The target was a RelE/ParE family toxin of a type II toxin-antitoxin system from Cyclobacteriaceae. Its site combined an exposed strand with helical surfaces bearing both hydrophobic and charged side chains.

Target sequence: MIKSYTVIFNPQVYDDIKDSLAHYRKETKSEILGQRFLKAVRTNIKKLNKNPLNYQIRYRDIRFLEIVPFPHLAHFRVDEENKIVRVEAIIHPVQDPNKWHSKTSL

The starting design was a helical minibinder of 84 residues: MSERRRRAEAYIEGIHGKPPLEQFRIAYEYIGDDPDSAVAFYSALLINLSDEEAREAVEEALEAEPDDPVLAEALRRLLEGFRQ

Computed backbone of the complex, before any changes:
């Protein structure tokens, strides 16, 4: 009855996370808020192991998951045949003020 | 960066079922010496583990991994994050 999905991340998400970590470090001069962000990403994304189809499709085949308590949205799609959730991006709805941080380039 | 990203994609596709220590070593090989990038990639690798399993994987990698400052720093950040 309960379906279990494996979550995978599009590599774009690695940049999204890196940018957020750098942003919070710069904003607070500490790793603490970034570490909370990572925990929030983990806690919320793990909900997609079960019932990812309960989230409404928003465009094409992409669904949104809120990264509570942060304002970010995880954009994901579901491969039902293989039981995979692919997270495509974790996006701040108002982008870090235009990458104000501007300096998180790799 | 696009080469690192391509390698991370291949790593993600090939890591299913590999031991955590090997997963982290492979990720480091493709991520380079940037702790933030290493943390981001390894966080993705741990996403399907329980909190306890993920923490234990990071601890095991720290205990077993050769001394490399970037790897060690990334693992320490991950471990501290589980304590938040």
């Amino acid at each position: 009855m309960i379906k279990s999905y494996t979550v995978i991340f599009n590599p774009q998400v690695y940049d999204d996370i890196k940018d957020s970590l750098a942003h919070y470090r710069k904003e607070t001069k500490s790793e603490i808020l970034g570490q909370r962000f990572l925990k929030a990403v983990r806690t919320n994304i793990k909900k997609l192991n079960k019932n990812p189809l309960n989230y409404q499709i928003r465009y094409r085949d992409i669904r949104f998951l809120e990264i509570v308590p942060f304002p970010h949205l995880a954009h994901f799609r579901v491969d039902e045949e293989n039981k995979i959730v692919r997270v495509e991006a974790i996006i701040h709805p108002v982008q870090d003020p235009n990458k104000w941080h501007s300096k998180t380039s790799l | 960066m696009s080469e690192r990203r391509r390698r991370a994609e291949a790593y993600i596709e090939g890591i299913h079922g590999k031991p955590p220590l090997e997963q982290f070593r492979i990720a480091y090989e493709y991520i380079g010496d940037d702790p933030d990038s290493a943390v981001a990639f390894y966080s993705a690798l741990l996403i399907n583990l329980s909190d306890e399993e993920a923490r234990e994987a990071v601890e095991e990698a720290l205990e077993a991994e050769p001394d490399d400052p970037v790897l060690a720093e990334a693992l320490r950040r991950l471990l501290e994050g589980f304590r938040q």

All structures and binding effects described here were computed rather than measured. Each mutant was made from, and compared with, the best design so far, called the incumbent. Changes always refer to the binder, and residues of the toxin are marked as the target's.

## Mutant 1: I47M

I47M gave a poorer predicted binder. In helix 3, binder I47 had rested against target V7, F9, R42 and I45. Methionine kept these neighbours and added packing and a backbone hydrogen bond to target K46, while binder Q84 lost its hydrogen bond to target K39. This largely hydrophobic patch may have suited a compact, branched side chain better than a flexible one.

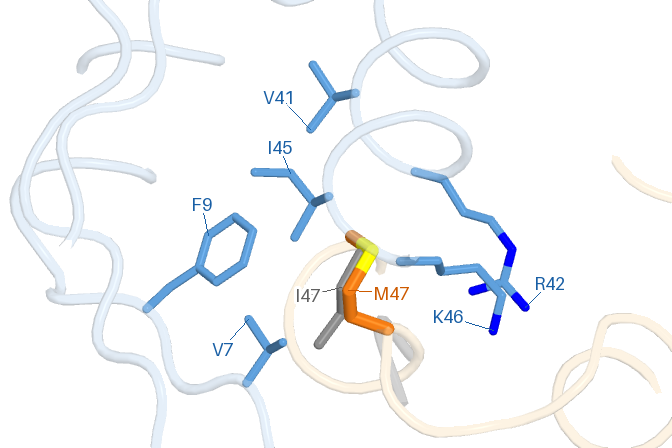
I47M, with the old side chain in gray, the new in orange, and target V7, F9, R42, I45 and K46 in blue. Dashes in these pictures mark polar contacts in a single prediction; the text counts only contacts that most of the models share.

## Mutant 2: R4Y and L46F

With R4Y and L46F, the modelled interface deteriorated. Position 4, in helix 1, made no lasting target contact in either form, and position 46, in helix 3, kept its backbone hydrogen bond to target R42. In helix 5, however, binder R77 lost its salt bridge to target E31 and binder E80 its packing on target Q35, suggesting an indirect cost.

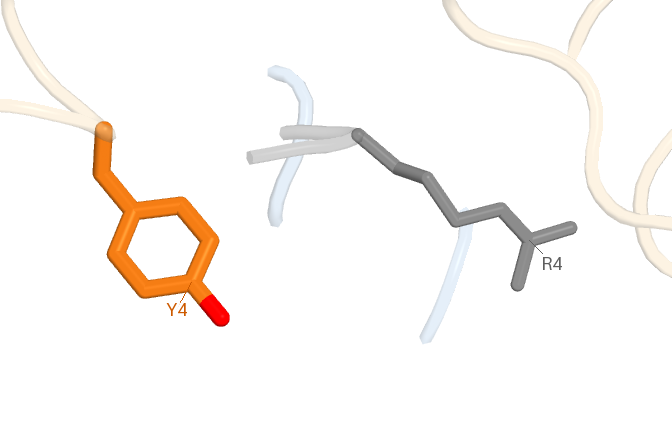
R4Y, with the old binder laid onto the new pose and no target residue near enough to draw.

## Mutant 3: D36E and L46A

D36E with L46A was predicted to be very harmful. Binder D36, in helix 3, had lain against target K18 and formed a salt bridge with target R25. The longer glutamate kept the bridge but gave up the packing and approached target E31, a like charge. Alanine preserved the backbone bond to target R42, although its smaller size may also have contributed to the decline.

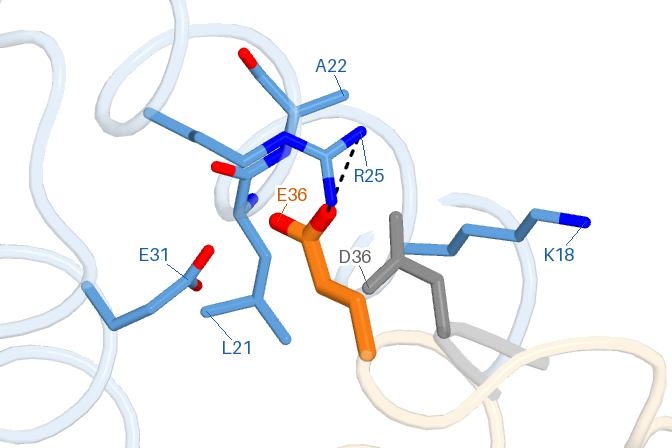
D36E beside target K18, L21, R25 and E31.

## Mutant 4: Y42F and L46I

The modelled interaction got stronger with Y42F and L46I, and this mutant became the incumbent. Position 42, in helix 3, had no persistent target contact with or without its hydroxyl, and I46 made the same backbone bond to target R42 as leucine had. These contacts did not explain the gain, which may have arisen within the binder.

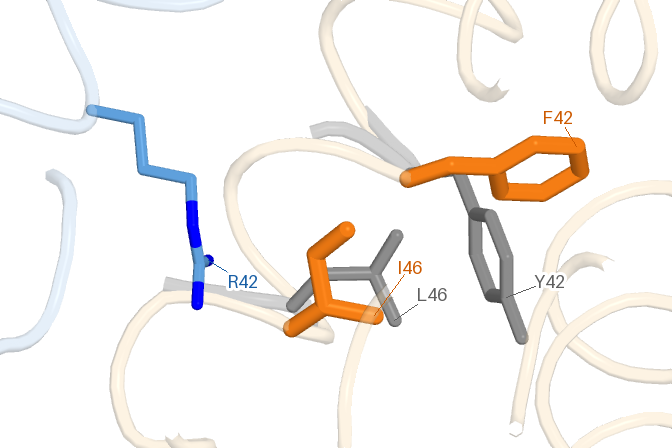
L46I and Y42F near target R42.

## Mutant 5: I47V and S50N

I47V and S50N produced a far poorer predicted binder, which could not be placed reliably on the target. Binder I47 had occupied the patch around target V7, F9 and I45, and S50, in the following loop, had made a backbone hydrogen bond to target R42. Valine may have underfilled the patch, or asparagine may have disturbed the loop.

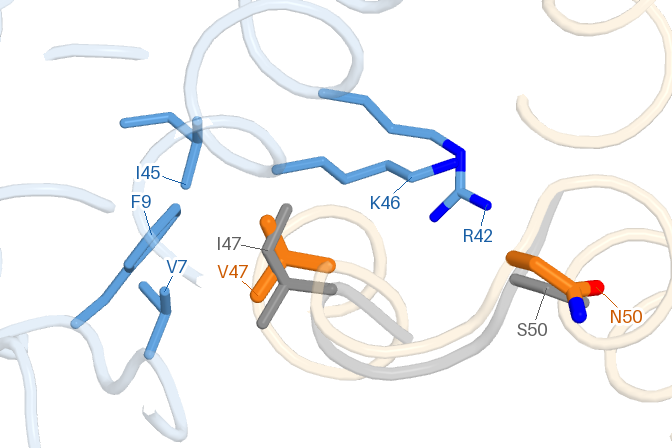
I47V and S50N with target V7, F9, R42, I45 and K46.

## Mutant 6: D36L, I46R and N48F

The mutant carrying D36L, I46R and N48F was expected to be a much weaker binder, and its position on the target was uncertain. Leucine could not replace the salt bridge from binder D36 to target R25, nor phenylalanine the hydrogen bond from the loop residue N48 to the backbone of target V7. R46 also introduced a positive charge near target R42. Any of these could have been responsible.

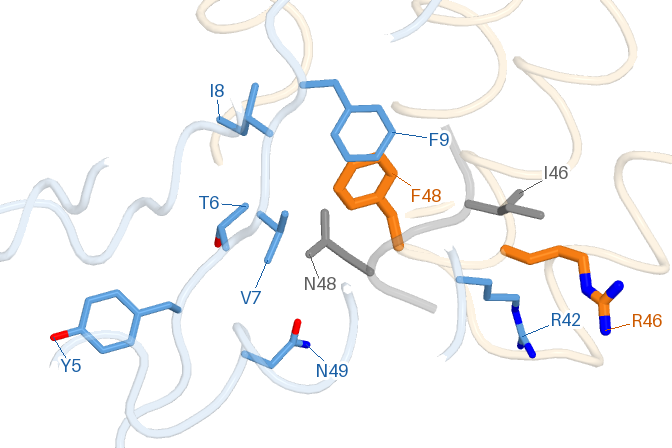
N48F and I46R with target T6, V7, F9 and R42.

## Mutant 7: D36E and A44W

D36E combined with A44W was predicted to be severely harmful, leaving no dependable binding arrangement. Binder A44, in helix 3, had sat against target F9 and Y14, where tryptophan probably lacked room. Lengthening D36 may also have upset its fit against target K18, L21 and R25.

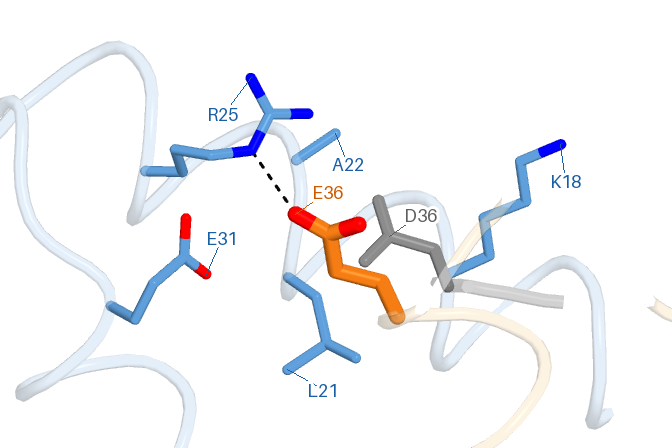
D36E among target K18, L21, R25 and E31.

## Mutant 8: S50L and R77K

S50L and R77K were predicted to be harmless, but brought no gain and were not retained. Binder L50 only brushed target R42 and K46, without serine's backbone bond to R42, so that bond appeared dispensable here. Lysine, like arginine before it, left a positive charge close to target R25.

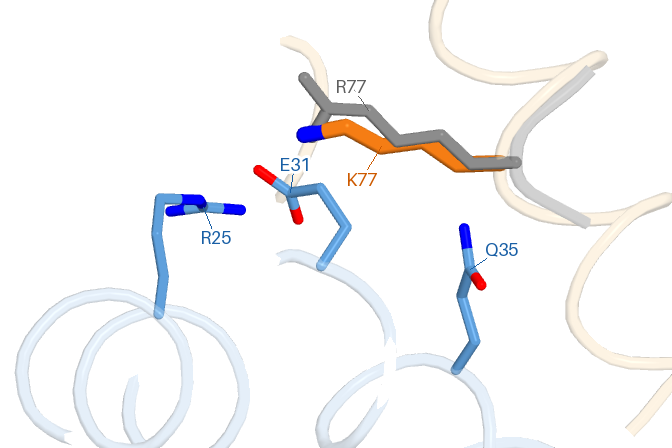
R77K near target R25, E31 and Q35.

## Mutant 9: R5I and A8M

After R5I and A8M, both in helix 1, the modelled interaction was essentially unchanged, and the incumbent stayed. Isoleucine kept the packing of binder R5 on target P11 but lost its salt bridge to target D15. Methionine reached target Y14, with which alanine had made no regular contact. The effects may have cancelled, or both may have been small.

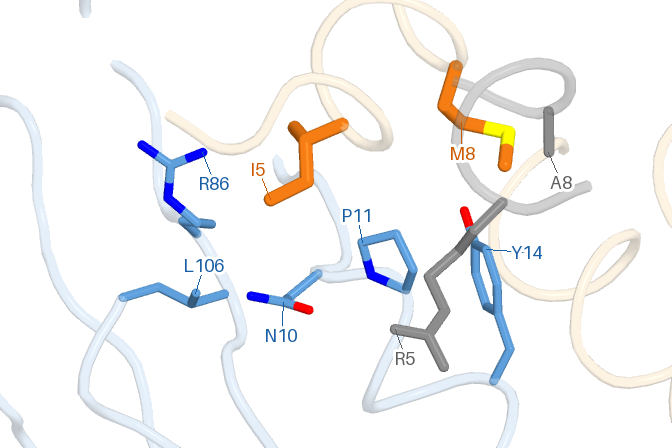
R5I and A8M near target P11, Y14 and R86, with the old binder laid onto the new pose.

## Mutant 10: R5K, A40M and F82Y

The modelled interface deteriorated under R5K, A40M and F82Y. Binder A40, in helix 3, had fitted against target Y14 and I17; methionine extended to target K18 and L38 as well. K5 exchanged target P11 and D15 for a hydrogen bond to target S105, and Y82, in helix 5, lost phenylalanine's packing on target R42. The binder shifted, losing contacts from V39 to target L38 and from I46 to target R42, perhaps because methionine wedged the surfaces apart.

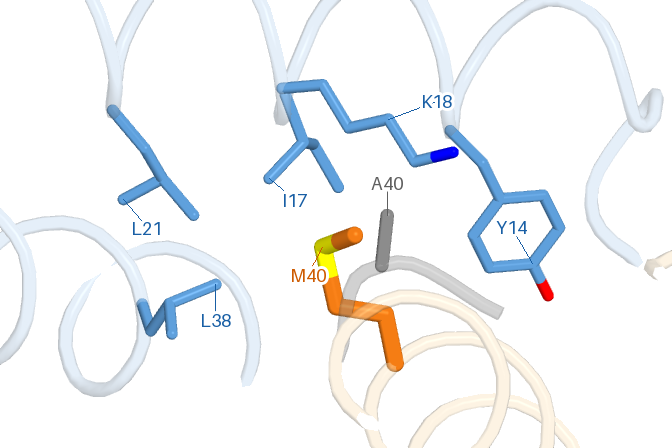
A40M against target Y14, I17, K18, L21 and L38.

## Mutant 11: R5S, F41H and N48S

R5S, F41H and N48S yielded a much poorer predicted binder with no trustworthy placement. Serine at position 5 could not form arginine's salt bridge to target D15, and histidine put a polar ring where binder F41 had packed on target Y14. S48 may have been too short to reach the backbone of target V7 as asparagine had. Their separate effects remained unresolved.

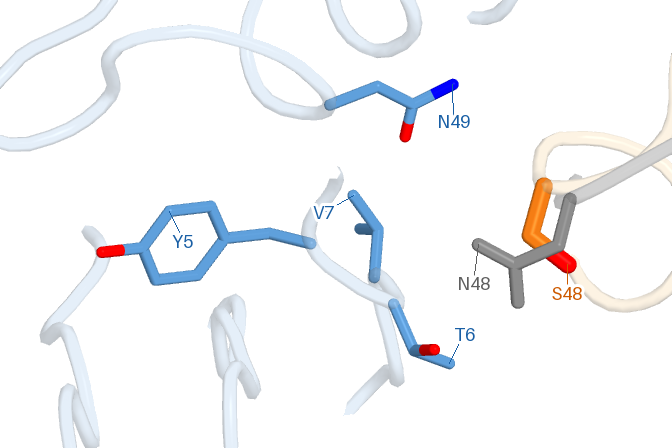
N48S beside target Y5, T6, V7 and N49.

## Mutant 12: F41V

F41V was predicted to be helpful and was carried forward. In helix 3, valine packed on target Y14 as phenylalanine had, so an aromatic ring was unnecessary. The gain came even though binder Q84 lost its contacts with target Q35, R36 and K39. A smaller hydrophobic side chain may have let the helix settle more comfortably against the tyrosine.

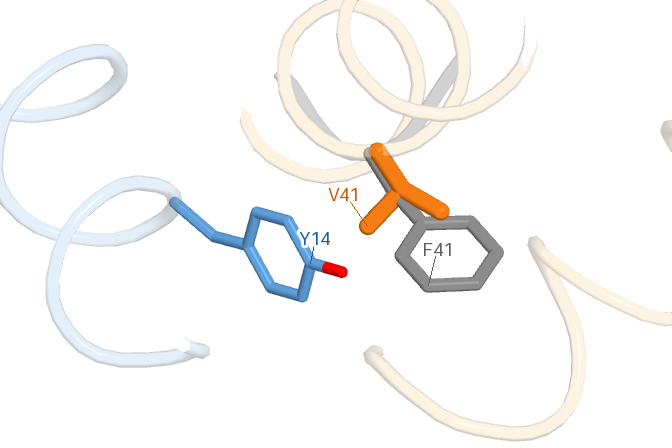
F41V next to target Y14.

## Mutant 13: S43N, D51E and A54L

With S43N, D51E and A54L, the design was expected to be a far weaker binder, and no convincing complex emerged. Binder S43, in helix 3, had only grazed target L38. In helix 4, D51 had formed a salt bridge with target R42, which A54 lightly touched. Every replacement was larger, so crowding around this arginine was a plausible cause.

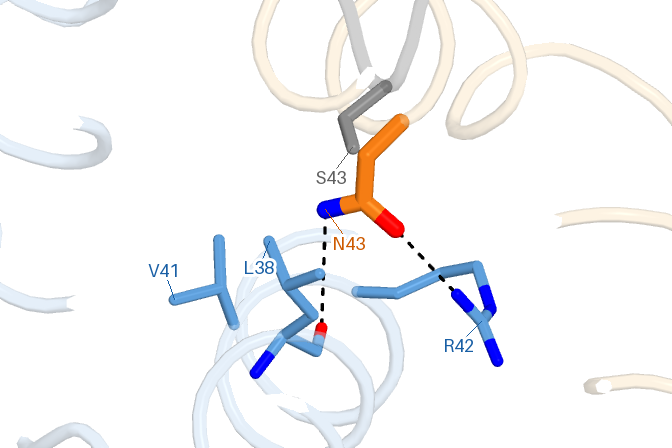
S43N near target L38, V41 and R42.

## Mutant 14: S37L and G81A

S37L with G81A made no appreciable difference to the modelled interaction, and the pair was not kept. In helix 3, leucine traded serine's hydrogen bond to target K18 for packing on target Y14, while binder D36 lost contact with target L21. In helix 5, G81 had scarcely met target K39, whereas alanine packed on target Q35 and L38. Gains and losses may have balanced.

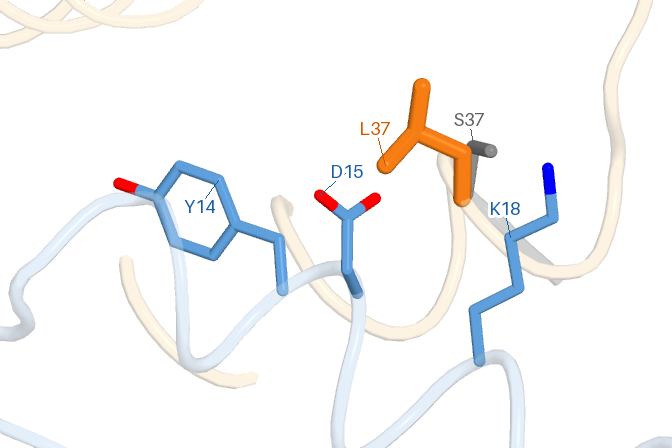
S37L beside target Y14, D15 and K18.

## Mutant 15: D36E and I47G

The modelled interface deteriorated sharply with D36E and I47G. Binder E36 retained the salt bridge to target R25, but left target K18 and L21 and again approached target E31. Glycine had no side chain to cover target V7, F9 and I45. The binder moved, and helix 3 lost further contacts with target Y14, L38 and R42, consistent with a loosened hold at both ends.

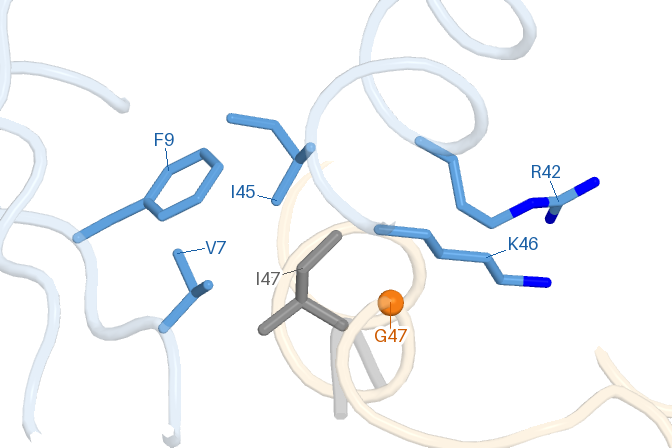
I47G with target V7, F9, R42, I45 and K46.

## Mutant 16: R7F and A44L

R7F and A44L made a poorer predicted binder. Position 7, in helix 1, had no sustained target contact before or after. Binder L44 added target V13 to alanine's neighbours, target F9 and Y14, but binder A40 lost target Y14 and binder D36 lost target K18 and L21. The extra bulk probably lifted that stretch of helix 3.

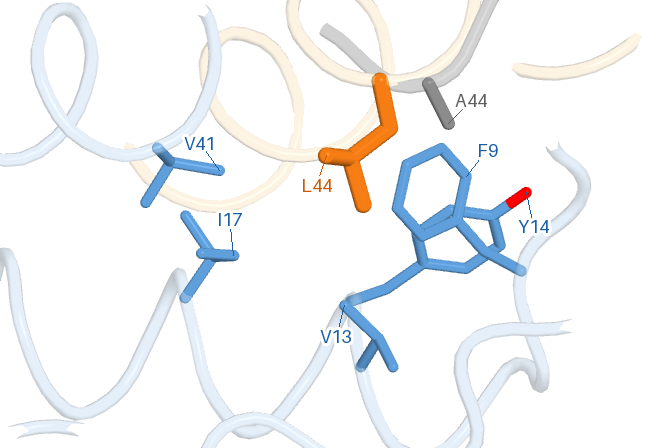
A44L against target F9, V13, Y14 and I17.

## Mutant 17: R4H, R5Q and G81A

R4H, R5Q and G81A gave a better predicted binder, which replaced the incumbent. Neither arginine had been in steady contact with the incumbent's target site; H4 likewise stayed clear, and Q5 just touched target R86. Binder A81 again packed on target Q35 and L38, and binder Q84 regained packing on target Q35 and R36, with a hydrogen bond to R36. Firmer helix 5 contacts and less positive charge near target R86 could each have helped, but no change was tested alone.

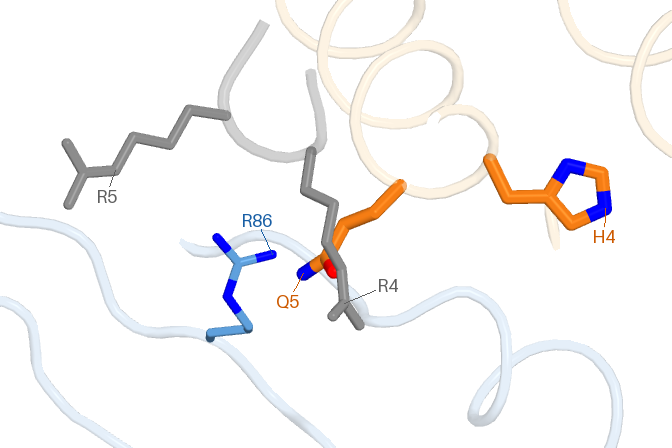
R5Q and R4H near target R86, with the old binder laid onto the new pose.

## The final design and the target's preferences

Mutant 17 was the best design overall, carrying R4H, R5Q, F41V, Y42F, L46I and G81A. It was expected to be a much stronger binder than the starting design, and its interface was modelled with confidence.

Final sequence: MSEHQRRAEAYIEGIHGKPPLEQFRIAYEYIGDDPDSAVAVFSALIINLSDEEAREAVEEALEAEPDDPVLAEALRRLLEAFRQ

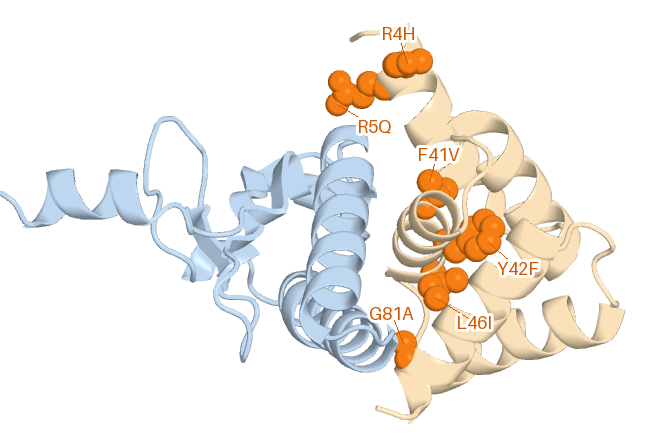
The final complex, with the target in pale blue, the binder in pale orange and side chains differing from the start as orange spheres.

The predictions favored a closely seated helix 3, with alanine at binder positions 40 and 44 against target F9, Y14 and I17, valine at 41 against target Y14, and isoleucine at 47 over target V7, F9 and I45. Polar contacts flanked this core: binder D36 paired with target R25, N48 bonded to the backbone of target V7, and D51 and the backbone of I46 and L49 held target R42. In helix 5, the best design set A81 against target Q35 and L38, and F82 against target R42. Helix 1 appeared more tolerant of change.

Only the preferences for V41 over phenylalanine and I47 over methionine rested on single changes; the others were inferred from combinations and contacts. Within those limits, the predictions favored keeping the short acidic side chains at 36 and 51 and the asparagine at 48, and avoiding bulk at 40 and 44, a smaller or more flexible residue at 47, and crowding around target R42.